The target is an HK97 gp10 family phage protein from Nitrospirota.

Target sequence (residues named without a prefix): MTAITEFLRRQKETDSPHRRAQRQKEWLDAVEGLLGHIRSWLVEAQREKLIKIHPDKIKITEENLGTYTAPSLVLTAAGKTVKVKPIGSTIIGADGRVDMESANGTFMFLYIADQHKWVHGIGKQPAEFPDLTENLFTDLLKRSLA

Starting antibody Fv (heavy chain H: and light chain L:, each numbered sequentially): VH: QVQLQESGPGLVAPSQSLSITCTVSGFSPTEPKDNWVRQPPGKGLEWLGMISWLGNTYYNSALKSRLSISKDNSKSQVFLKMNSLHTDDTARYYCARWDYDFKWYWGQGTTLTVSS VL: DIVLTQSPASLSASVGETVTITCRASGNAGRFLAWYQQKQGKSPQLLVYSIKFLADGVPSRFSGSGSGTQYSLKINSLQPEDFGSYYCQHYSSTKGTFGGGTKLEIK

Modelled complex:
């Protein structure tokens, strides 16, 4: 069996309607998980009314998944707005991308599916991307609201 | 005030299917998660599953093959379907709504008896 | 799935005593841990969310604590209205597992 035939056979096996639906579900679950963590990190600030968290949604179109709706967040504090938006699951070097956007710029979060974790995409070397922790998120949020 | 009311058949034979409706009234959050929870007589709470405001469903893994949760936003209703009933599915069934402001709203529950 | 183990399963105490109920998770539950009170014949009522924050109207004699896999609910100066059943819950964006419950009876 040639290498190209094996490659093409694998591509066909992973591109069925059932497999596409399963990948979409897994991606949307990962997004829900990230947004849940962000909310959990902000509970005290929300309880003290220092930040408002507004659930939102975004329509995404991807060749392998079609058009679908994904959850997003809008954070408001001190008259400033930060949006946490899923971008897509078809990402070179990662299994999904979510952006945290503000007037001060954009921070990229990348999903690593085989480790079930999110990292902050920074610099040129994927192996050097730090895990997205509460402390790192807090730093990035402070920079977004500066 | 958000209010939830469960309605169901009360009594069902083994091997049949259960359908319970949760009707939500009053002021309601725009992005809720709606949950189903049951409690057998004299026993603890068991989470069955939930449906997000976007329609994504999540289930208790032990019961997943028998459960289906759906909703009709135009009627403010959430539905639980459970197939292949056993007598140990006898319980009080609650719907509960959670929102991102960490407020929980519970129905009074409806009793299901599974008996021949 | 995370499994929650509550202890004790039942507890008798006198009015005025301080009691502690524990909840052990089979994996890191993080901040996704809540506590409920249920009176006989009533729906559950949220007491504590996100480990330590009291729900509206809950008296300050209740407190939650913990991290990782070990969590506690403490009731200071037990009152007659505090008896009933108590449940911990791990709630994430995709799961809502309950502990087995603790029945609190007044001696």
């Amino acid at each position: 069996m040639t290498a190209i035939t094996e490659f093409l056979r694998r591509q066909k096996e992973t591109d069925s309607p059932h497999r596409r639906a399963q990948r979409q579900k897994e991606w949307l679950d990962a997004v829900e998980g990230l947004l849940g963590h962000i909310r959990s990190w902000l509970v005290e600030a929300q309880r003290e009314k220092l930040i408002k968290i507004h659930p939102d949604k975004i329509k995404i179109t991807e060749e392998n998944l079609g058009t679908y709706t994904a959850p997003s967040l809008v954070l408001t504090a001190a008259g400033k707005t930060v949006k946490v938006k899923p971008i897509g699951s078809t990402i070179i070097g990662a299994d999904g991308r979510v952006d945290m956007e503000s007037a001060n710029g954009t921070f990229m979060f990348l999903y690593i599916a085989d480790q079930h974790k999110w990292v902050h995409g920074i610099g040129k070397q994927p192996a050097e991307f730090p895990d997205l922790t509460e402390n790192l998120f807090t730093d990035l949020l402070k920079r977004s609201l500066a | 005030q958000v209010q939830l009311q469960e309605s169901g058949p009360g009594l069902v034979a083994p091997s049949q299917s259960l359908s319970i409706t949760c009707t939500v009234s009053g002021f309601s959050p725009t992005e809720p998660k709606d949950n189903w929870v049951r409690q057998p007589p004299g026993k603890g709470l068991e989470w069955l599953g939930m449906i997000s405001w976007l329609g994504n469903t999540y289930y208790n893994s032990a019961l997943k093959s028998r459960l289906s949760i759906s909703k009709d936003n135009s009627k403010s209703q959430v539905f639980l379907k459970m197939n292949s009933l056993h007598t140990d599915d006898t319980a009080r069934y609650y719907c509960a709504r959670w929102d991102y402001d960490f407020k929980w709203y519970w129905g009074q529950g409806t009793t299901l008896t599974v008996s021949s | 799935d995370i499994v929650l183990t509550q202890s004790p399963a039942s507890l008798s105490a006198s009015v005025g005593e301080t009691v502690t109920i524990t909840c052990r998770a089979s994996g890191n539950a993080g901040r996704f841990l809540a506590w409920y009170q249920q009176k006989q014949g009533k729906s559950p009522q949220l007491l504590v969310y996100s480990i330590k924050f009291l729900a509206d109207g809950v008296p300050s004699r209740f407190s939650g604590s913990g991290s990782g896999t070990q969590y506690s609910l403490k009731i200071n100066s037990l009152q007659p209205e505090d008896f009933g059943s108590y449940y911990c819950q791990h709630y994430s964006s995709t799961k809502g597992t309950f502990g087995g419950g603790t029945k609190l009876e007044i001696k």

Every structure and outcome here is a model's prediction, and none has been measured in a lab.

## Variant 1

What happens when H:Asn56 to Ser and H:Tyr58 to Asn are made together in CDR-H2?

The variant ranks better than the start and becomes the current lead. H:Tyr58 hydrogen-bonds to the target's Asp29, whereas H:Asn58 bonds to Lys25. Position 56 shifts from grazing Glu32 to grazing Lys25 and Asp29, and L:Thr94 settles against Asp29. Smaller polar residues may fit this charged helix better, though the credit cannot be divided here.

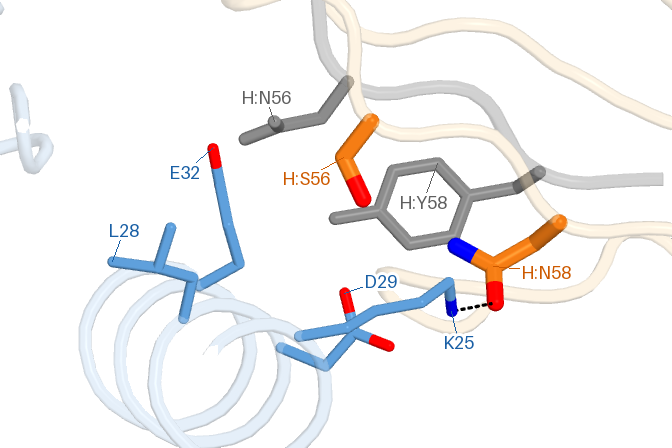
H:Tyr58 to Asn and H:Asn56 to Ser near Lys25, Asp29 and Glu32, with old side chains gray, new ones orange and target residues blue. These views use one predicted model apiece and draw its polar contacts as dashes; the text follows the consensus of the predictions, so the two can differ.

## Variant 2

How does H:Glu31 to His fare in CDR-H1?

Predicted affinity is higher, and the change is kept. Glutamate rests on Pro55; histidine also reaches Pro71 and hydrogen-bonds to the Asp56 backbone. Nearby, H:Thr30 gains contact with Pro55 and Lys57. A polar ring plausibly suits these prolines while removing a negative charge near Glu32.

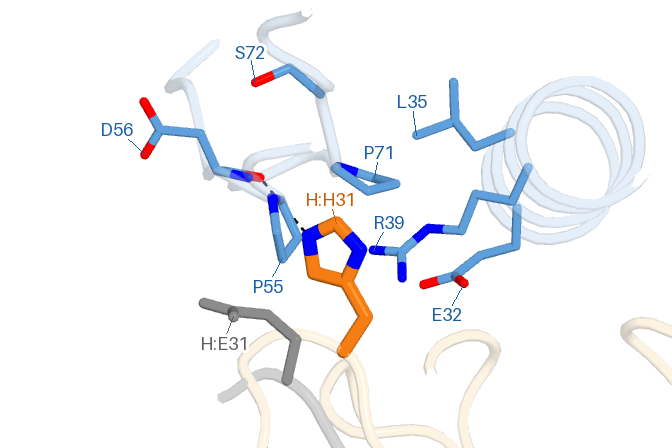
H:Glu31 to His among Glu32, Pro55, Asp56 and Pro71.

## Variant 3

What does L:Phe32 to Tyr do in CDR-L1?

By the model, this variant is less likely to bind, so it is dropped. Phenylalanine lies against Gly36, His37 and Ser40. Tyrosine adds hydrogen bonds to His37 but loses Ser40, and some heavy-chain packing goes too. The hydroxyl may displace a well-seated ring.

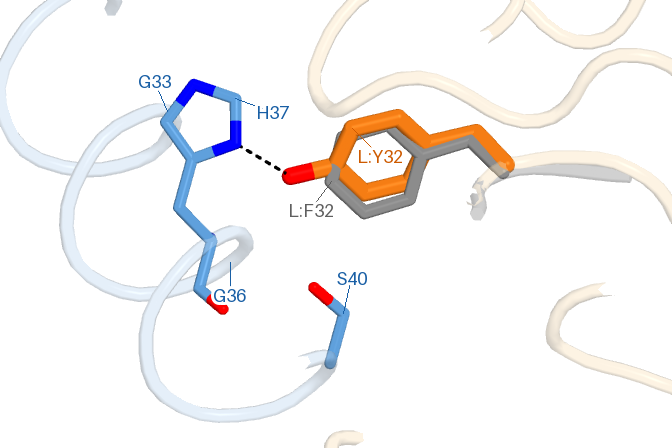
L:Phe32 to Tyr beside Gly36, His37 and Ser40.

## Variant 4

What follows from pairing H:Thr57 to Leu with H:Phe102 to Tyr?

The ranking is about the same, and the current lead stays. Position 57 bonds to Lys25 through its backbone, which leucine does equally well. In CDR-H3, H:Phe102 packs against Val43, while tyrosine only brushes it, at no evident net cost.

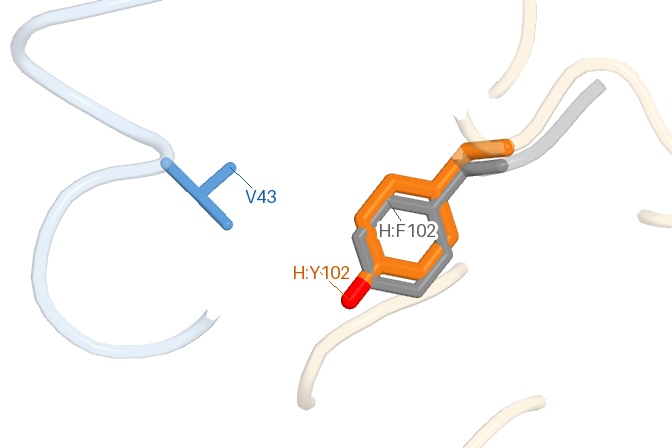
H:Phe102 to Tyr next to Val43.

## Variant 5

How do H:His31 to Glu and H:Ser52 to Lys fare together?

Predicted affinity is lower, and neither is kept. H:Lys52 forms a salt bridge with Asp29 where serine has no steady contact, and H:Glu31 forms one with Arg39. However, the glutamate sits near the like-charged Glu32 and gives up histidine's contacts with Pro71 and Asp56. H:Lys33 also loses its bridge to Glu32. Variant 2 suggests that losing histidine explains at least part of the decline.

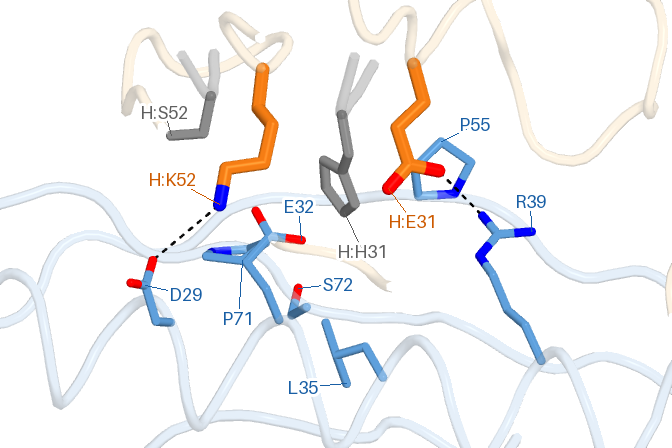
H:His31 to Glu and H:Ser52 to Lys near Asp29, Glu32, Arg39 and Pro55.

## Variant 6

What comes of L:Phe32 to Val with L:Phe53 to Arg?

The pair ranks far worse and is discarded. In the current lead, L:Phe32 covers Gly36, His37 and Ser40, and L:Phe53 covers Val43, Glu44 and Arg47. The model cannot place the variant reliably, so its contacts are unknown. Valine may be too small, or arginine may be repelled by Arg47.

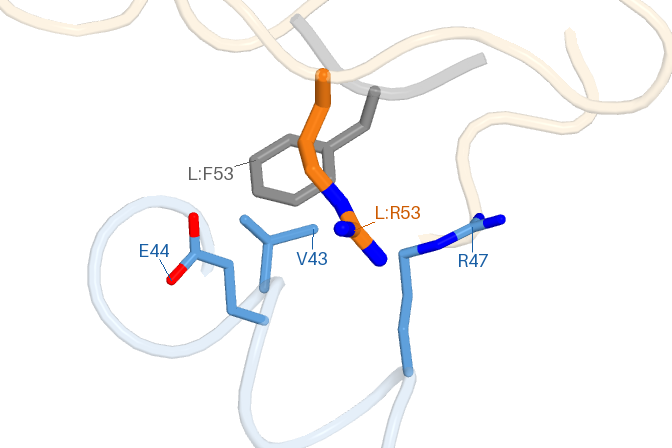
L:Phe53 to Arg with Val43, Glu44 and Arg47.

## Variant 7

What is the effect of H:Leu54 to Tyr together with H:Thr57 to Gln?

This variant is more likely to bind, by the model, and takes over as the current lead. Leucine touches Leu28 and Thr69. Tyrosine lies along Leu28, Asp29 and Glu32, hydrogen-bonding to the Asp29 side chain and the backbones of Leu28 and Asp29. H:Asn58 also gains a bond to Asp29. H:Gln57 simply keeps the backbone bond to Lys25, so tyrosine is the likelier contributor, though it is not tested alone.

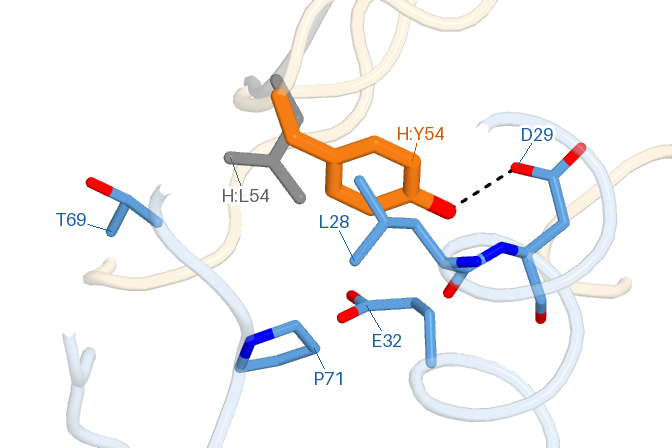
H:Leu54 to Tyr among Leu28, Asp29, Glu32 and Thr69.

## Variant 8

How does L:Phe53 to Leu fare in CDR-L2?

Predicted affinity is essentially unchanged, and phenylalanine stays. Leucine still packs against Val43 and Glu44, though it misses Arg47, and H:Asn58 loses its bond to Asp29. A nonaromatic hydrophobic side chain seems sufficient here.

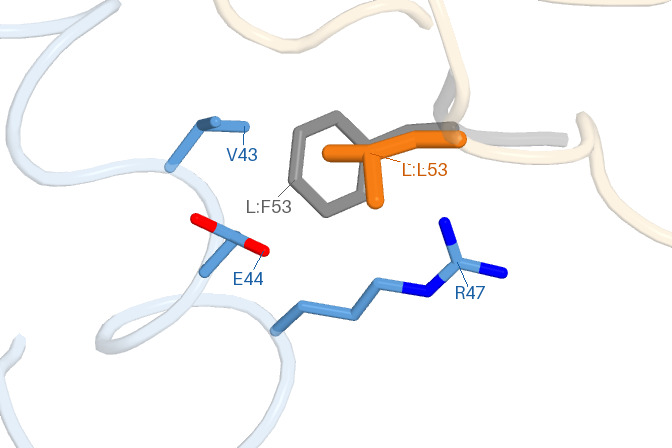
L:Phe53 to Leu beside Val43, Glu44 and Arg47.

## Variant 9

What happens with H:Tyr54 to Lys?

Predicted affinity is far lower, so tyrosine remains. Despite the acidic residues nearby, lysine touches only Thr69, abandoning the ring's packing and hydrogen bonds along the helix. The H:Ser56 bond to Lys25 and the H:Asp99 salt bridge with Arg39 also disappear. Opposite charge alone appears no substitute for fit.

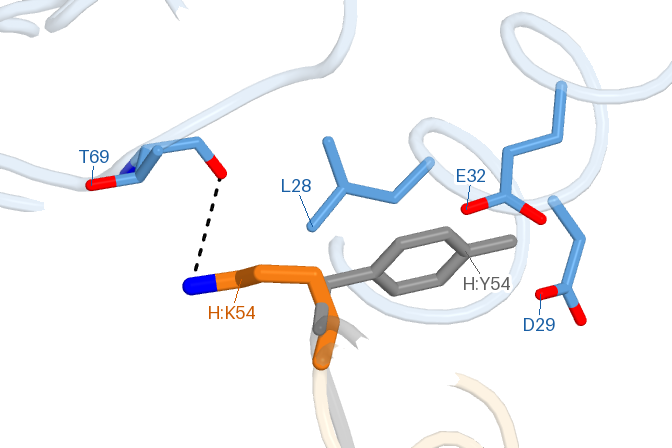
H:Tyr54 to Lys near Leu28, Asp29, Glu32 and Thr69.

## Variant 10

What results from combining L:Phe32 to Tyr with L:Ser93 to Asp?

The combination ranks worse and is set aside. Tyrosine again bonds to His37, now losing both Gly36 and Ser40. In CDR-L3, aspartate trades serine's bond to the Asp29 backbone for one to the Gly33 backbone, and puts negative charge beside Glu32. Repulsion may contribute, but tyrosine is already unfavorable alone in variant 3.

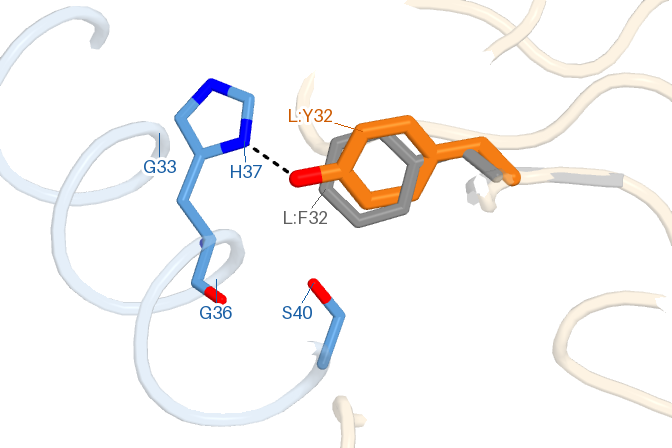
L:Phe32 to Tyr beside Gly33, Gly36, His37 and Ser40.

## Variant 11

How does the model judge H:Tyr54 to Phe with H:Asp99 to Ser?

It finds the variant less likely to bind, and the current lead holds. Phenylalanine packs against Leu28, Glu32 and Pro71 but lacks the hydroxyl for tyrosine's hydrogen bonds. H:Ser99 escapes aspartate's like-charge contact with Glu32 but forfeits the Arg39 salt bridge. H:Thr30 also loses its packing on Pro55, Asp56 and Lys57. Either change could be responsible.

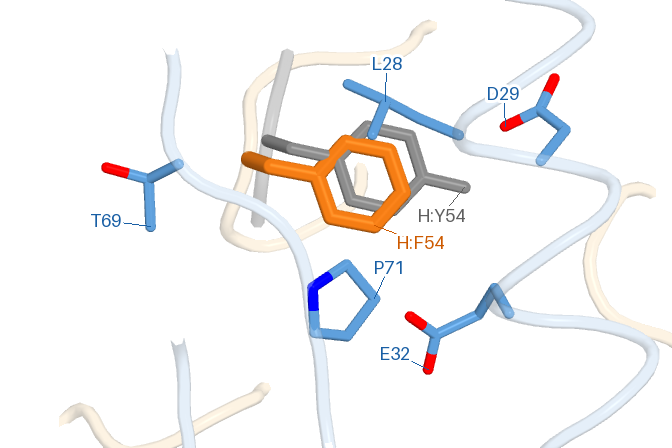
H:Tyr54 to Phe among Leu28, Asp29, Glu32 and Pro71.

## Variant 12

What does H:Ser56 to Asn do?

It ranks worse, so serine is retained. In the current lead, serine hydrogen-bonds to both Lys25 and Asp29 and packs against Lys25. Asparagine keeps only the bond to Asp29, and H:Tyr54 loses its bond to that residue's backbone. This isolates one change from variant 1 and suggests that the smaller side chain fits better, at least in this setting.

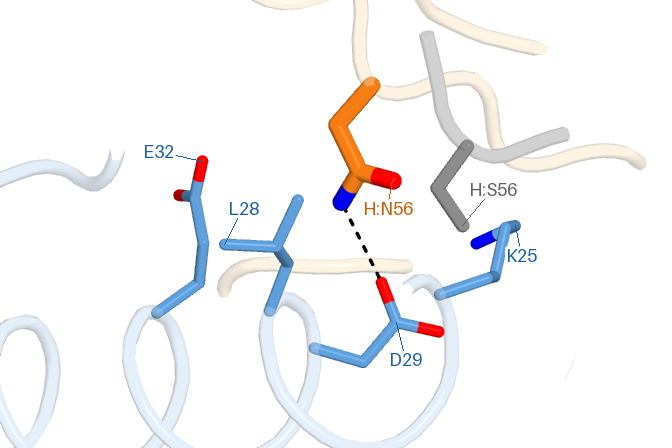
H:Ser56 to Asn near Lys25 and Asp29.

## Variant 13

What follows from H:Trp53 to Lys alongside L:Phe32 to His?

By the model, binding is far less likely, and both changes are dropped. Tryptophan spans Lys57, Thr69, Ala70 and Pro71 on the target's strands; lysine instead forms a salt bridge with Glu32. L:His32 loses phenylalanine's packing and only skims His37 and Ser40. The antibody shifts position, and H:Thr30 and H:His31 lose strand contacts. Broad hydrophobic packing probably steadies the pose, though the two changes cannot be separated.

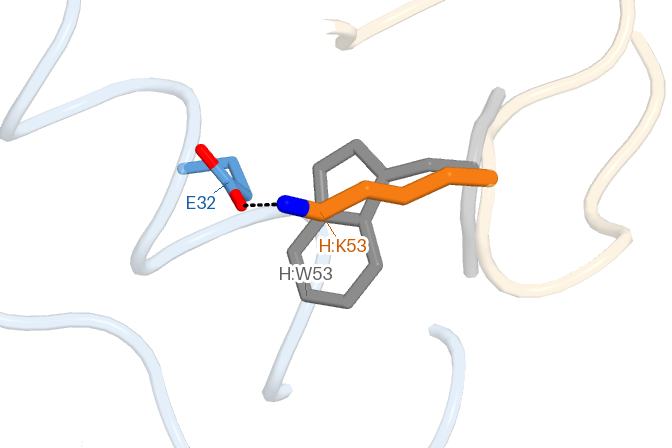
H:Trp53 to Lys near Glu32, with the old binder laid onto the new pose.

## Variant 14

How does H:Thr30 to Ile fare?

The ranking holds about level, and threonine stays. Isoleucine keeps the packing against Pro55 and Lys57 and loses only Asp56. Both side chains are beta-branched, so shape may matter more here than the hydroxyl.

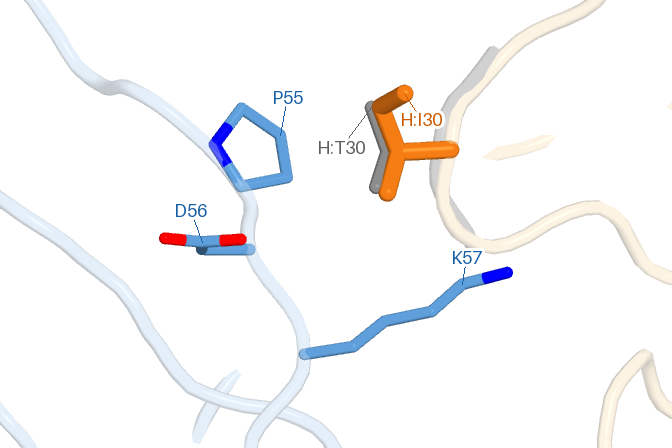
H:Thr30 to Ile beside Pro55, Asp56 and Lys57.

## Variant 15

What is the effect of H:Asn58 to His?

Predicted affinity is much the same, so the change is not adopted. Histidine keeps asparagine's hydrogen bond to Asp29 but not the one to Lys25. H:Ser56 and H:Gln57 also lose their bonds to Lys25, while the H:Gly55 backbone gains one, which may partly compensate.

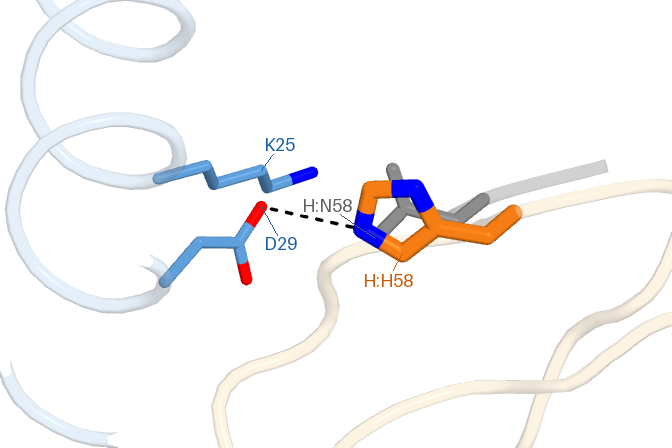
H:Asn58 to His near Lys25 and Asp29.

## The resulting design

Variant 7 is the best overall, ranking far better than the start, with a confidently predicted interface. It carries H:Glu31 to His, H:Leu54 to Tyr, H:Asn56 to Ser, H:Thr57 to Gln and H:Tyr58 to Asn.

Final sequence: VH: QVQLQESGPGLVAPSQSLSITCTVSGFSPTHPKDNWVRQPPGKGLEWLGMISWYGSQNYNSALKSRLSISKDNSKSQVFLKMNSLHTDDTARYYCARWDYDFKWYWGQGTTLTVSS VL: DIVLTQSPASLSASVGETVTITCRASGNAGRFLAWYQQKQGKSPQLLVYSIKFLADGVPSRFSGSGSGTQYSLKINSLQPEDFGSYYCQHYSSTKGTFGGGTKLEIK

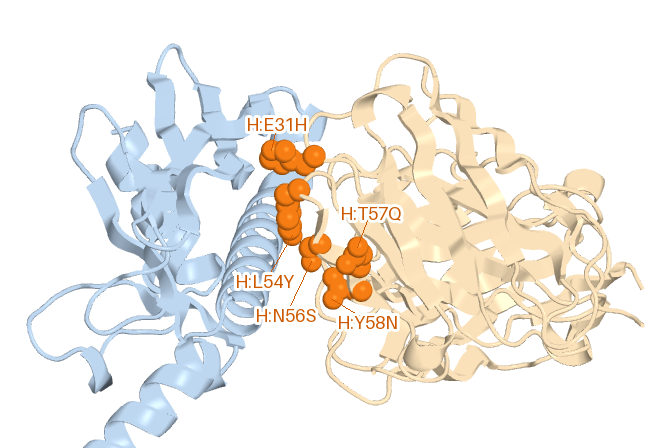
The whole final complex, with the target pale blue, the binder pale orange and side chains that differ from the start as orange spheres.

## What this target wants

Along the helix at Lys25, Leu28, Asp29 and Glu32, the predictions favor neutral side chains that make hydrogen bonds: tyrosine at H:54, a small serine at H:56, and asparagine or histidine at H:58. H:57 acts through its backbone and seems tolerant. On the strands around Pro55, Lys57 and Pro71, they favor rings, with histidine at H:31 and probably tryptophan at H:53, beside threonine or isoleucine at H:30.

For the light chain, they favor phenylalanine at L:32 against Gly36, His37 and Ser40, and phenylalanine or leucine at L:53 against Val43 and Glu44. The best design also keeps salt bridges from H:Lys33 to Glu32, H:Asp99 to Arg39 and L:Arg31 to Glu134, though none is tested alone.

The predictions argue against tyrosine at L:32, against trading packed rings for charged side chains, and, more tentatively, against adding acidic residues near Glu32. A new hydrogen bond or salt bridge does not appear to pay when it costs existing packing.